# Minibinder design against a Polyangiaceae PilZ domain-containing protein

The target is a PilZ domain-containing protein from Polyangiaceae.

Target sequence, possibly a single domain of the protein: MERRIGPRALCDYPLVAIVDGHRHTCRAVDLSVSGLVFEVPRGLVDRELSLTTAFELDVGAGRPIRLRGRPIWSKDRLQAIRFVSMNDADRLTLAEQLDRKKVLGDPLH

Starting binder sequence: EKQSREELEALLAAVDAAGDDVVAAKRAAREVLRQLGPRLKAHPHYGFLYPILAKYIAIPNGVAPRRTAERLRRAARVGIRLIKREDAENQ

Computed backbone of the complex, before any changes:
Amino acid sequence: MERRIGPRALCDYPLVAIVDGHRHTCRAVDLSVSGLVFEVPRGLVDRELSLTTAFELDVGAGRPIRLRGRPIWSKDRLQAIRFVSMNDADRLTLAEQLDRKKVLGDPLH
Amino acid sequence: EKQSREELEALLAAVDAAGDDVVAAKRAAREVLRQLGPRLKAHPHYGFLYPILAKYIAIPNGVAPRRTAERLRRAARVGIRLIKREDAENQ
């Protein structure tokens, strides 16, 4: 079951998934401090993401957040992941962006 | 719940007030964990602060004092902002 702790937001952030050494441009559509949901490119729909996968998430804070995630669920073209590693400064940046988005009501793209 | 958020906010304010003084910042951060640790760890919105505070409390003072103090202060400020926003939403 999906468990998300802390602030969450619908979003439209650029996301890069690194699968088998290849970079795939994706779109994060839901974001929390503990995970995200992203739109999978058609070329990745059948790809197995059972392993820890590296991602780069651009929340507009100057440089992308580097993280690793584990799949939680998938449905149609959406894939949910739980963050399994992210440095502490980036986790605080993420929480700050979620707070700004929630308070302003402003989509983050 | 409101009383618990007020307690957390006040304790985090002490961490923020310690500034770059890593000894004071850790003392304040330890007080957060002493008074609210189990409830903070389990909290659906604020629980992410627990491992951050615990990590920087555990780093020896001589290793990276300015970075440690900065991270504790930043974590405190984030927590305070989130509490204030939740309080505003509940009005």
């Amino acid at each position: 079951m999906e468990r998300r702790i802390g602030p969450r937001a619908l979003c439209d952030y650029p996301l890069v998934a690194i699968v088998d050494g290849h970079r795939h441009t994706c779109r994060a559509v839901d974001l929390s401090v503990s995970g995200l949901v992203f739109e999978v490119p058609r070329g990745l729909v059948d790809r197995e993401l059972s392993l820890t996968t590296a991602f780069e998430l651009d929340v507009g804070a100057g440089r992308p957040i580097r993280l690793r995630g584990r799949p939680i669920w998938s449905k149609d073209r959406l894939q949910a992941i739980r963050f399994v590693s992210m440095n502490d400064a980036d986790r605080l940046t993420l929480a700050e962006q979620l707070d700004r988005k929630k308070v302003l009501g402003d989509p983050l793209h | 719940e409101k009383q618990s958020r007020e307690e957390l906010e006040a304790l985090l304010a002490a961490v923020d007030a310690a500034g770059d003084d890593v000894v004071a910042a850790k003392r304040a951060a330890r007080e957060v964990l002493r008074q609210l640790g189990p409830r903070l760890k389990a909290h659906p919105h604020y629980g992410f602060l627990y491992p951050i505070l615990a990590k920087y409390i555990a780093i020896p003072n001589g290793v990276a004092p300015r970075r440690t103090a900065e991270r504790l202060r930043r974590a405190a400020r984030v927590g305070i902002r989130l509490i204030k926003r939740e309080d505003a939403e509940n009005q």

Every structure here is a prediction, and every effect on binding is judged by computer from the modelled interface rather than measured.

## Binder helices 3 and 4

Design 1 puts A75Y into helix 4 of the starting binder, which serves as the first reference, and the modelled interface deteriorates. The binder cannot be placed reliably on the target with either the small alanine or the bulky tyrosine, so contacts offer no explanation.

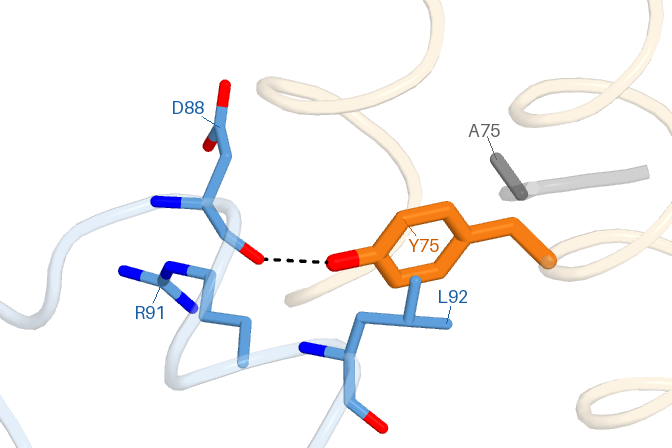
Binder mutation A75Y near target D88, R91 and L92, with the old side chain in gray, the new one in orange and target residues in blue. Throughout, dashed lines are the polar contacts of just the one model drawn; the text follows the consensus of the predictions, so the two can differ.

Design 2 carries R85H, farther along helix 4, and predicted binding stays about the same. The histidine rests against target K102, whereas the starting binder has no dependable placement to compare it with. That contact brings no clear gain, and the binder keeps R85.

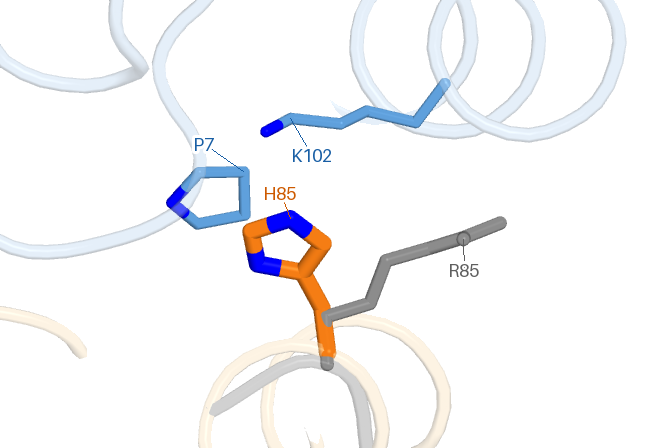
R85H with target P7 and K102, the old binder overlaid on the new pose.

Design 3 combines K55N in helix 3 with A75L in helix 4, leaving the modelled interface essentially unchanged. One mutation removes a positive charge and the other adds hydrophobic bulk, but the binder's position remains uncertain. Neither is kept.

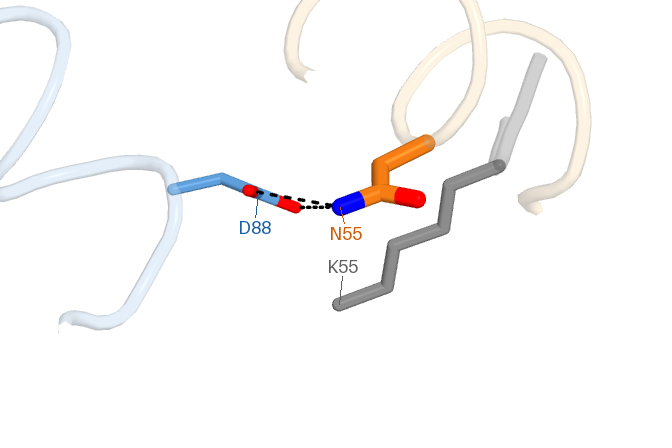
K55N beside target D88.

In design 4, R85E is predicted to impair binding. It reverses a charge on helix 4, but with no trustworthy pose before or after, the loss cannot be traced to a particular target residue.

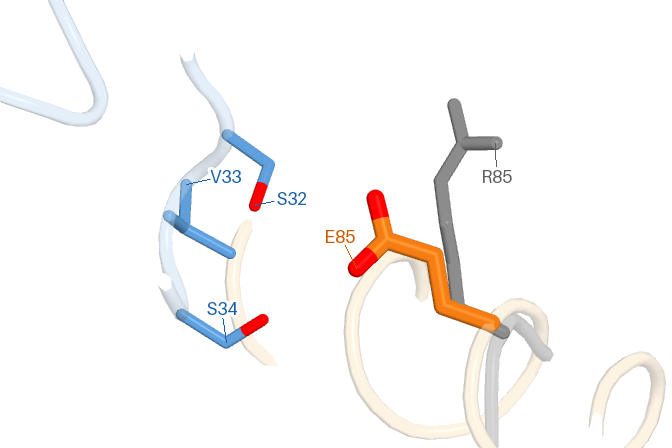
R85E with target S32, V33 and S34, the old binder overlaid on the new pose.

Design 5 replaces two helix 4 arginines through R74Y and R81N, and the modelled interface deteriorates. Both mutations exchange a long cationic side chain for a neutral one. The binder still lacks a well-defined placement, and the effects of the two cannot be separated.

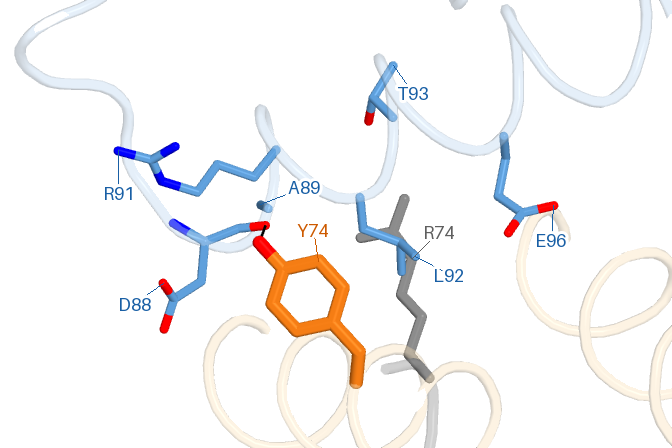
R74Y with target D88, A89, R91, L92, T93 and E96.

Design 6 introduces R71I, also in helix 4, and the modelled interface improves greatly. The binder now takes a defined position, with I71 against A89 and L92 on a target helix. These nonpolar side chains offer nothing to an arginine's charge, so a compact, branched hydrocarbon probably covers them at a lower cost in lost hydration. R71I is carried forward, and this design becomes the reference.

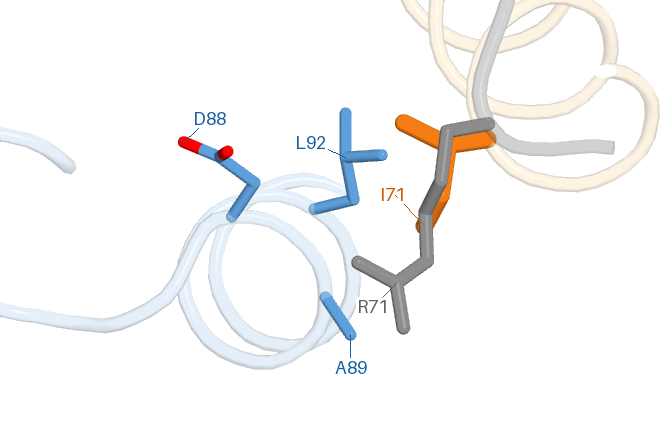
R71I beside target D88, A89 and L92.

Design 7 adds L49P in helix 3 and R74V in helix 4, a pair predicted to impair binding severely. In the reference, binder L49 only grazes target L92. Binder R74 does much more: it hydrogen-bonds to the target's A89 backbone and to T93, lies against L92 and forms a salt bridge with E96. With both mutations, the binder no longer has a reliable pose. Valine cannot supply the arginine's polar bonds, and proline may distort helix 3, so either could be responsible.

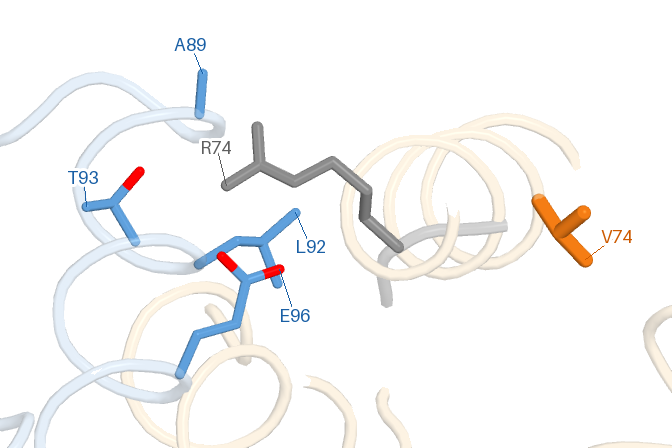
R74V with target A89, L92, T93 and E96, the variant overlaid on the earlier pose.

## The loop at binder position 45 and the surrounding helices

Design 8 makes E1N at the binder's N-terminus and H45D in the loop before helix 3. Together they are predicted to improve binding. Position 1 has no lasting contact with the target in either form. Binder H45 sits against target G6, while D45 only brushes target I5, G6, P7 and V33. Such light contacts do not explain the gain, and neither mutation can take the credit alone. Both pass into the new reference.

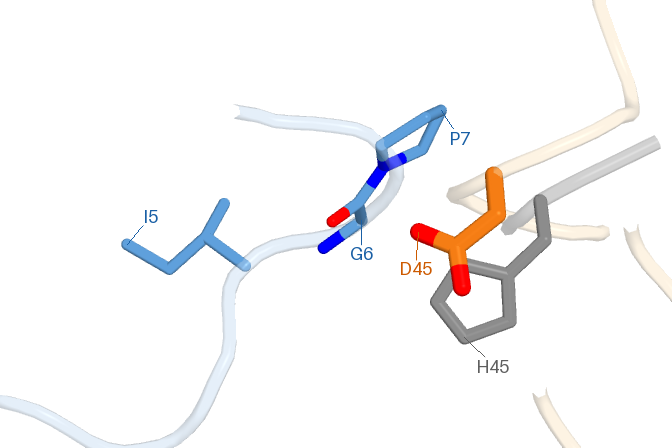
H45D next to target I5, G6 and P7.

With I71H and R85G in design 9, the modelled interface deteriorates sharply. In the reference, binder I71 covers target A89 and L92. Binder R85 forms a salt bridge with target D99, hydrogen-bonds to its backbone and lies along target D99, K102 and V103. The variant cannot be placed with any certainty. Histidine is a more polar partner for the nonpolar patch, while glycine removes the charged side chain and tends to loosen helices. The pair may therefore weaken helix 4's hold at two distant sites.

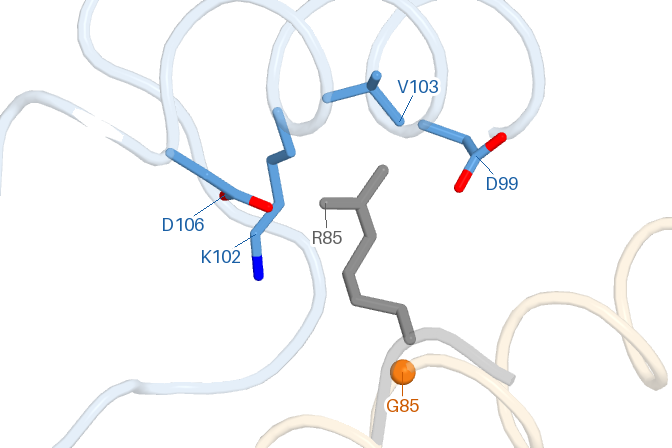
R85G with target D99, K102, V103 and D106, the variant overlaid on the earlier pose.

Design 10 makes I71M alone, which is predicted to impair binding. Methionine still reaches target L92 but touches target D88 in place of A89, and binder Y56 loses its hydrogen bond to D88. Hydrophobicity alone seems insufficient at position 71. The shorter, stiffer isoleucine probably fits the patch without disturbing the polar contact next to it.

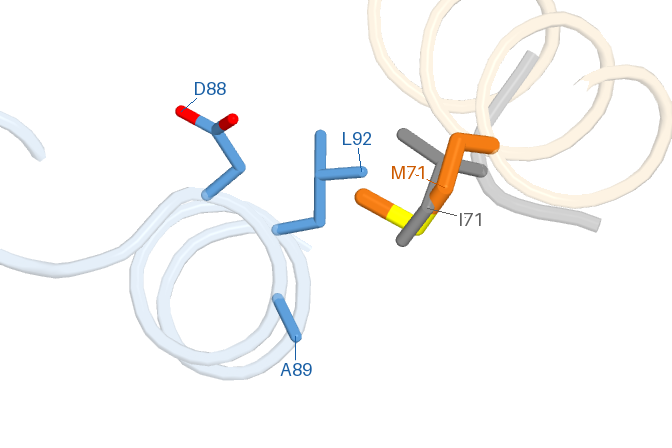
I71M beside target D88, A89 and L92.

Design 11 brings K41R into helix 2, and the modelled interface improves. Neither lysine nor arginine makes a consistent contact with the target, but contacts change elsewhere. Binder Y46 now settles against target P7 and V33, and binder A75 against target L92. Meanwhile, binder F48, V78 and R81 lose their packing with target A95, E96 and D99, respectively. The benefit appears indirect, perhaps a small adjustment in how the binder sits. K41R joins E1N, H45D and R71I in the reference.

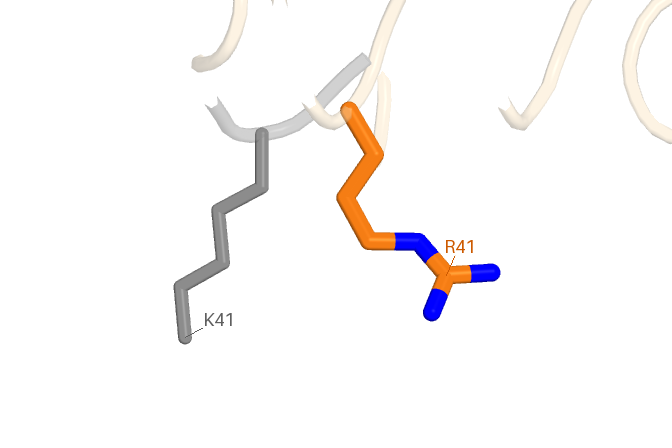
K41R on the binder, with no target residue near enough to be drawn.

## The target helix around L92 and the loops around P7

In design 12, R74Y on its own causes the modelled interface to deteriorate greatly. Tyrosine keeps the contact with target L92, but the arginine's hydrogen bonds to the target's A89 backbone and T93 disappear, as does its salt bridge with E96. Binder I71 also comes away from target A89 and L92, and binder V78 from target A95, although binder D45 gains contact with target P7. Arginine likely suits this site because its flexible stem can cover the leucine while its charged tip engages the polar groups around it. A rigid, neutral ring is a poor substitute.

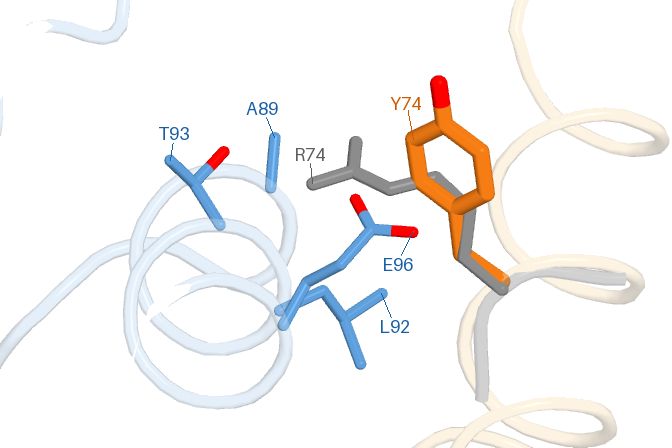
R74Y facing target A89, L92, T93 and E96.

Design 13 pairs D45R with I71M and is predicted to impair binding strongly. In the current reference, binder D45 touches target G6 and hydrogen-bonds to its backbone, whereas R45 finds no stable partner. Binder M71 meets target D88 and A89 but leaves L92. The whole binder shifts: its Y46 loses target P7 and V33, while its F48 gains target A95 and its V78 gains target L92 and E96. I71M is already unfavorable alone in design 10, so the loss cannot be assigned simply to D45R.

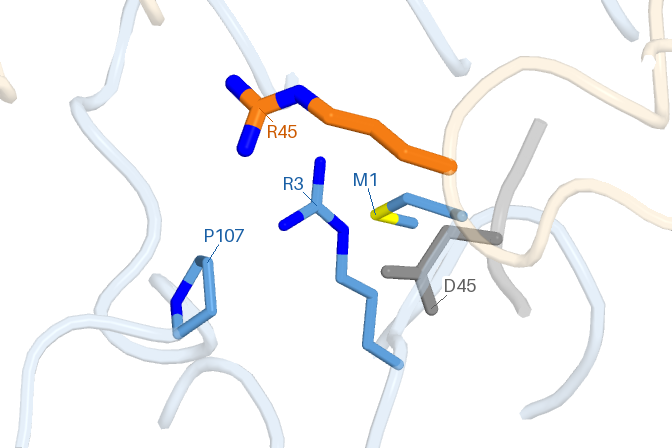
D45R with target M1, R3 and P107, the old binder overlaid on the new pose.

Design 14 places D45F in the same loop, and predicted binding holds roughly level. Phenylalanine gives up the hydrogen bond to the target's G6 backbone and spreads over its I5, G6 and P7. Binder R81 gains packing against target D99, while binder Y46 loses target P7. Broader nonpolar contact may offset the missing hydrogen bond, which suggests that position 45 does not require a negative charge. The reference retains D45.

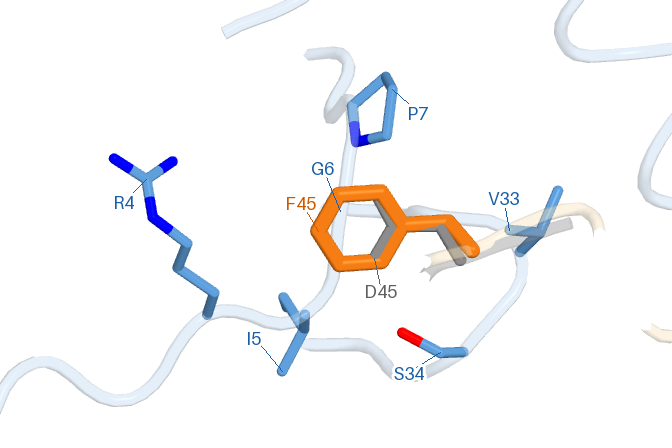
D45F with target R4, I5, G6, P7, V33 and S34.

Design 15 carries A75M in helix 4, and the modelled interface deteriorates markedly. Both side chains touch target L92. With methionine, binder F48, V78 and R85 gain contact with target A95, E96 and V103, respectively, but binder Y46 loses target P7 and V33. The longer side chain may change the binder's seating on the target helix at the expense of the loop contacts. Added bulk evidently does not guarantee a better fit.

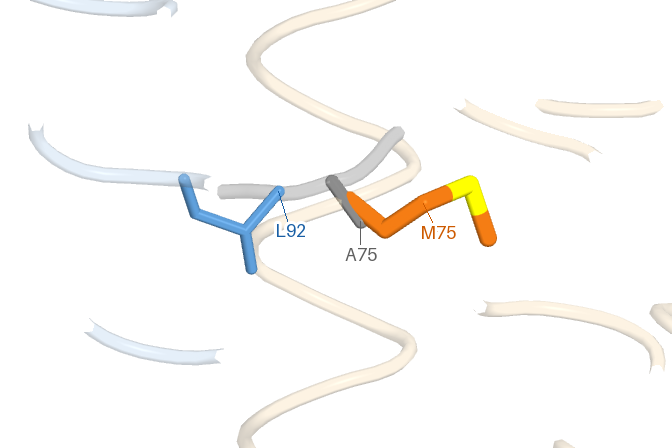
A75M opposite target L92.

Design 16 combines Y56F in helix 3 with R74Y, and the pair is predicted to impair binding heavily. Binder F56 still lies against target D88 but lacks the hydroxyl needed to hydrogen-bond to it. Binder Y74 touches target L92, T93 and E96 and here hydrogen-bonds to E96, yet the arginine's salt bridge and its bonds to target A89 and T93 are gone. Binder I71 loses target L92 and binder V78 loses target A95, while binder R85 gains a hydrogen bond to the target's D99 backbone. Because R74Y alone produces a large loss, the cost of Y56F remains unknown.

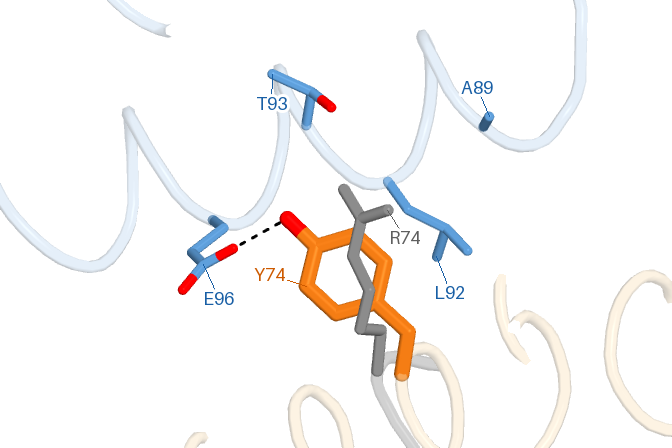
R74Y in the design that also carries Y56F, with target A89, L92, T93 and E96.

In design 17, Y46P in the loop and R81P in helix 4 make the modelled interface deteriorate drastically. In the reference, binder Y46 rests on target P7 and V33, and binder R81 forms a salt bridge with target D99. With the prolines, no reliable pose emerges. Proline supplies neither a broad aromatic surface nor a charge, and at position 81 it probably also disrupts the helix backbone. The share of each mutation is unresolved.

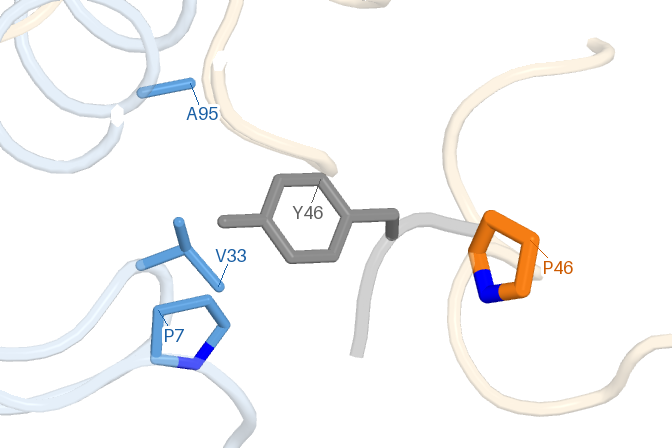
Y46P with target P7, V33 and A95, the variant overlaid on the earlier pose.

## The whole interface

The best design overall is design 11, which carries E1N, K41R, H45D and R71I. Its predicted binding is far better than that of the starting binder, and its interface is modelled with confidence.

Final binder sequence: NKQSREELEALLAAVDAAGDDVVAAKRAAREVLRQLGPRLRAHPDYGFLYPILAKYIAIPNGVAPRRTAEILRRAARVGIRLIKREDAENQ

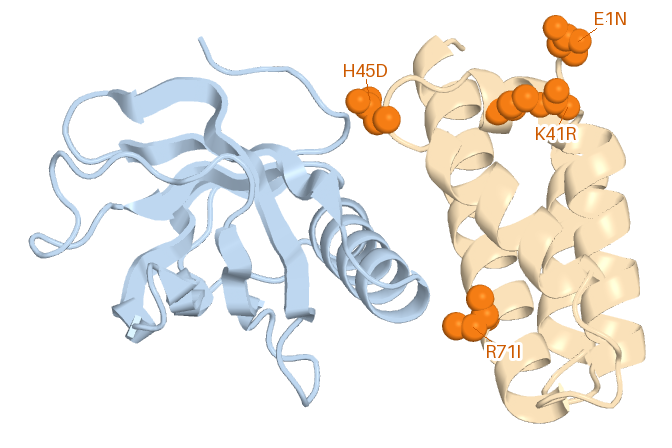
The final complex, with the target in pale blue, the binder in pale orange and the side chains that differ from the start as orange spheres.

The predictions favor a binder helix that presents compact nonpolar side chains to target A89, L92 and A95. Isoleucine at binder position 71 has the clearest support, outperforming both arginine and methionine. Position 75 does well with a small alanine against target L92, and binder V78 covers target A95. Beside this patch, arginine is strongly favored over tyrosine at position 74, where it links the target's A89 backbone, T93 and E96.

Complementary charges surround that core in the model. Binder K55 pairs with target D88, binder R81 and R85 with target D99, and binder E89 with target K102, although R85 also lies close to the like charge of K102. On helix 3, binder Y56 hydrogen-bonds to target D88, binder I52 touches the same residue, and binder F48 rests against target R91. Most of these contacts are not tested individually, so their importance is less certain.

At the target's loops, the predictions favor keeping the aromatic binder Y46 against target P7 and V33. Position 45 accepts either an aspartate that bonds to the target's G6 backbone or a phenylalanine that covers that loop, and arginine at position 41 appears to help indirectly. The predictions argue against methionine at binder position 71 or 75 and against giving up R74. On the weaker evidence of paired mutations, they also discourage arginine at position 45 and proline or glycine in the binder segments that meet the target.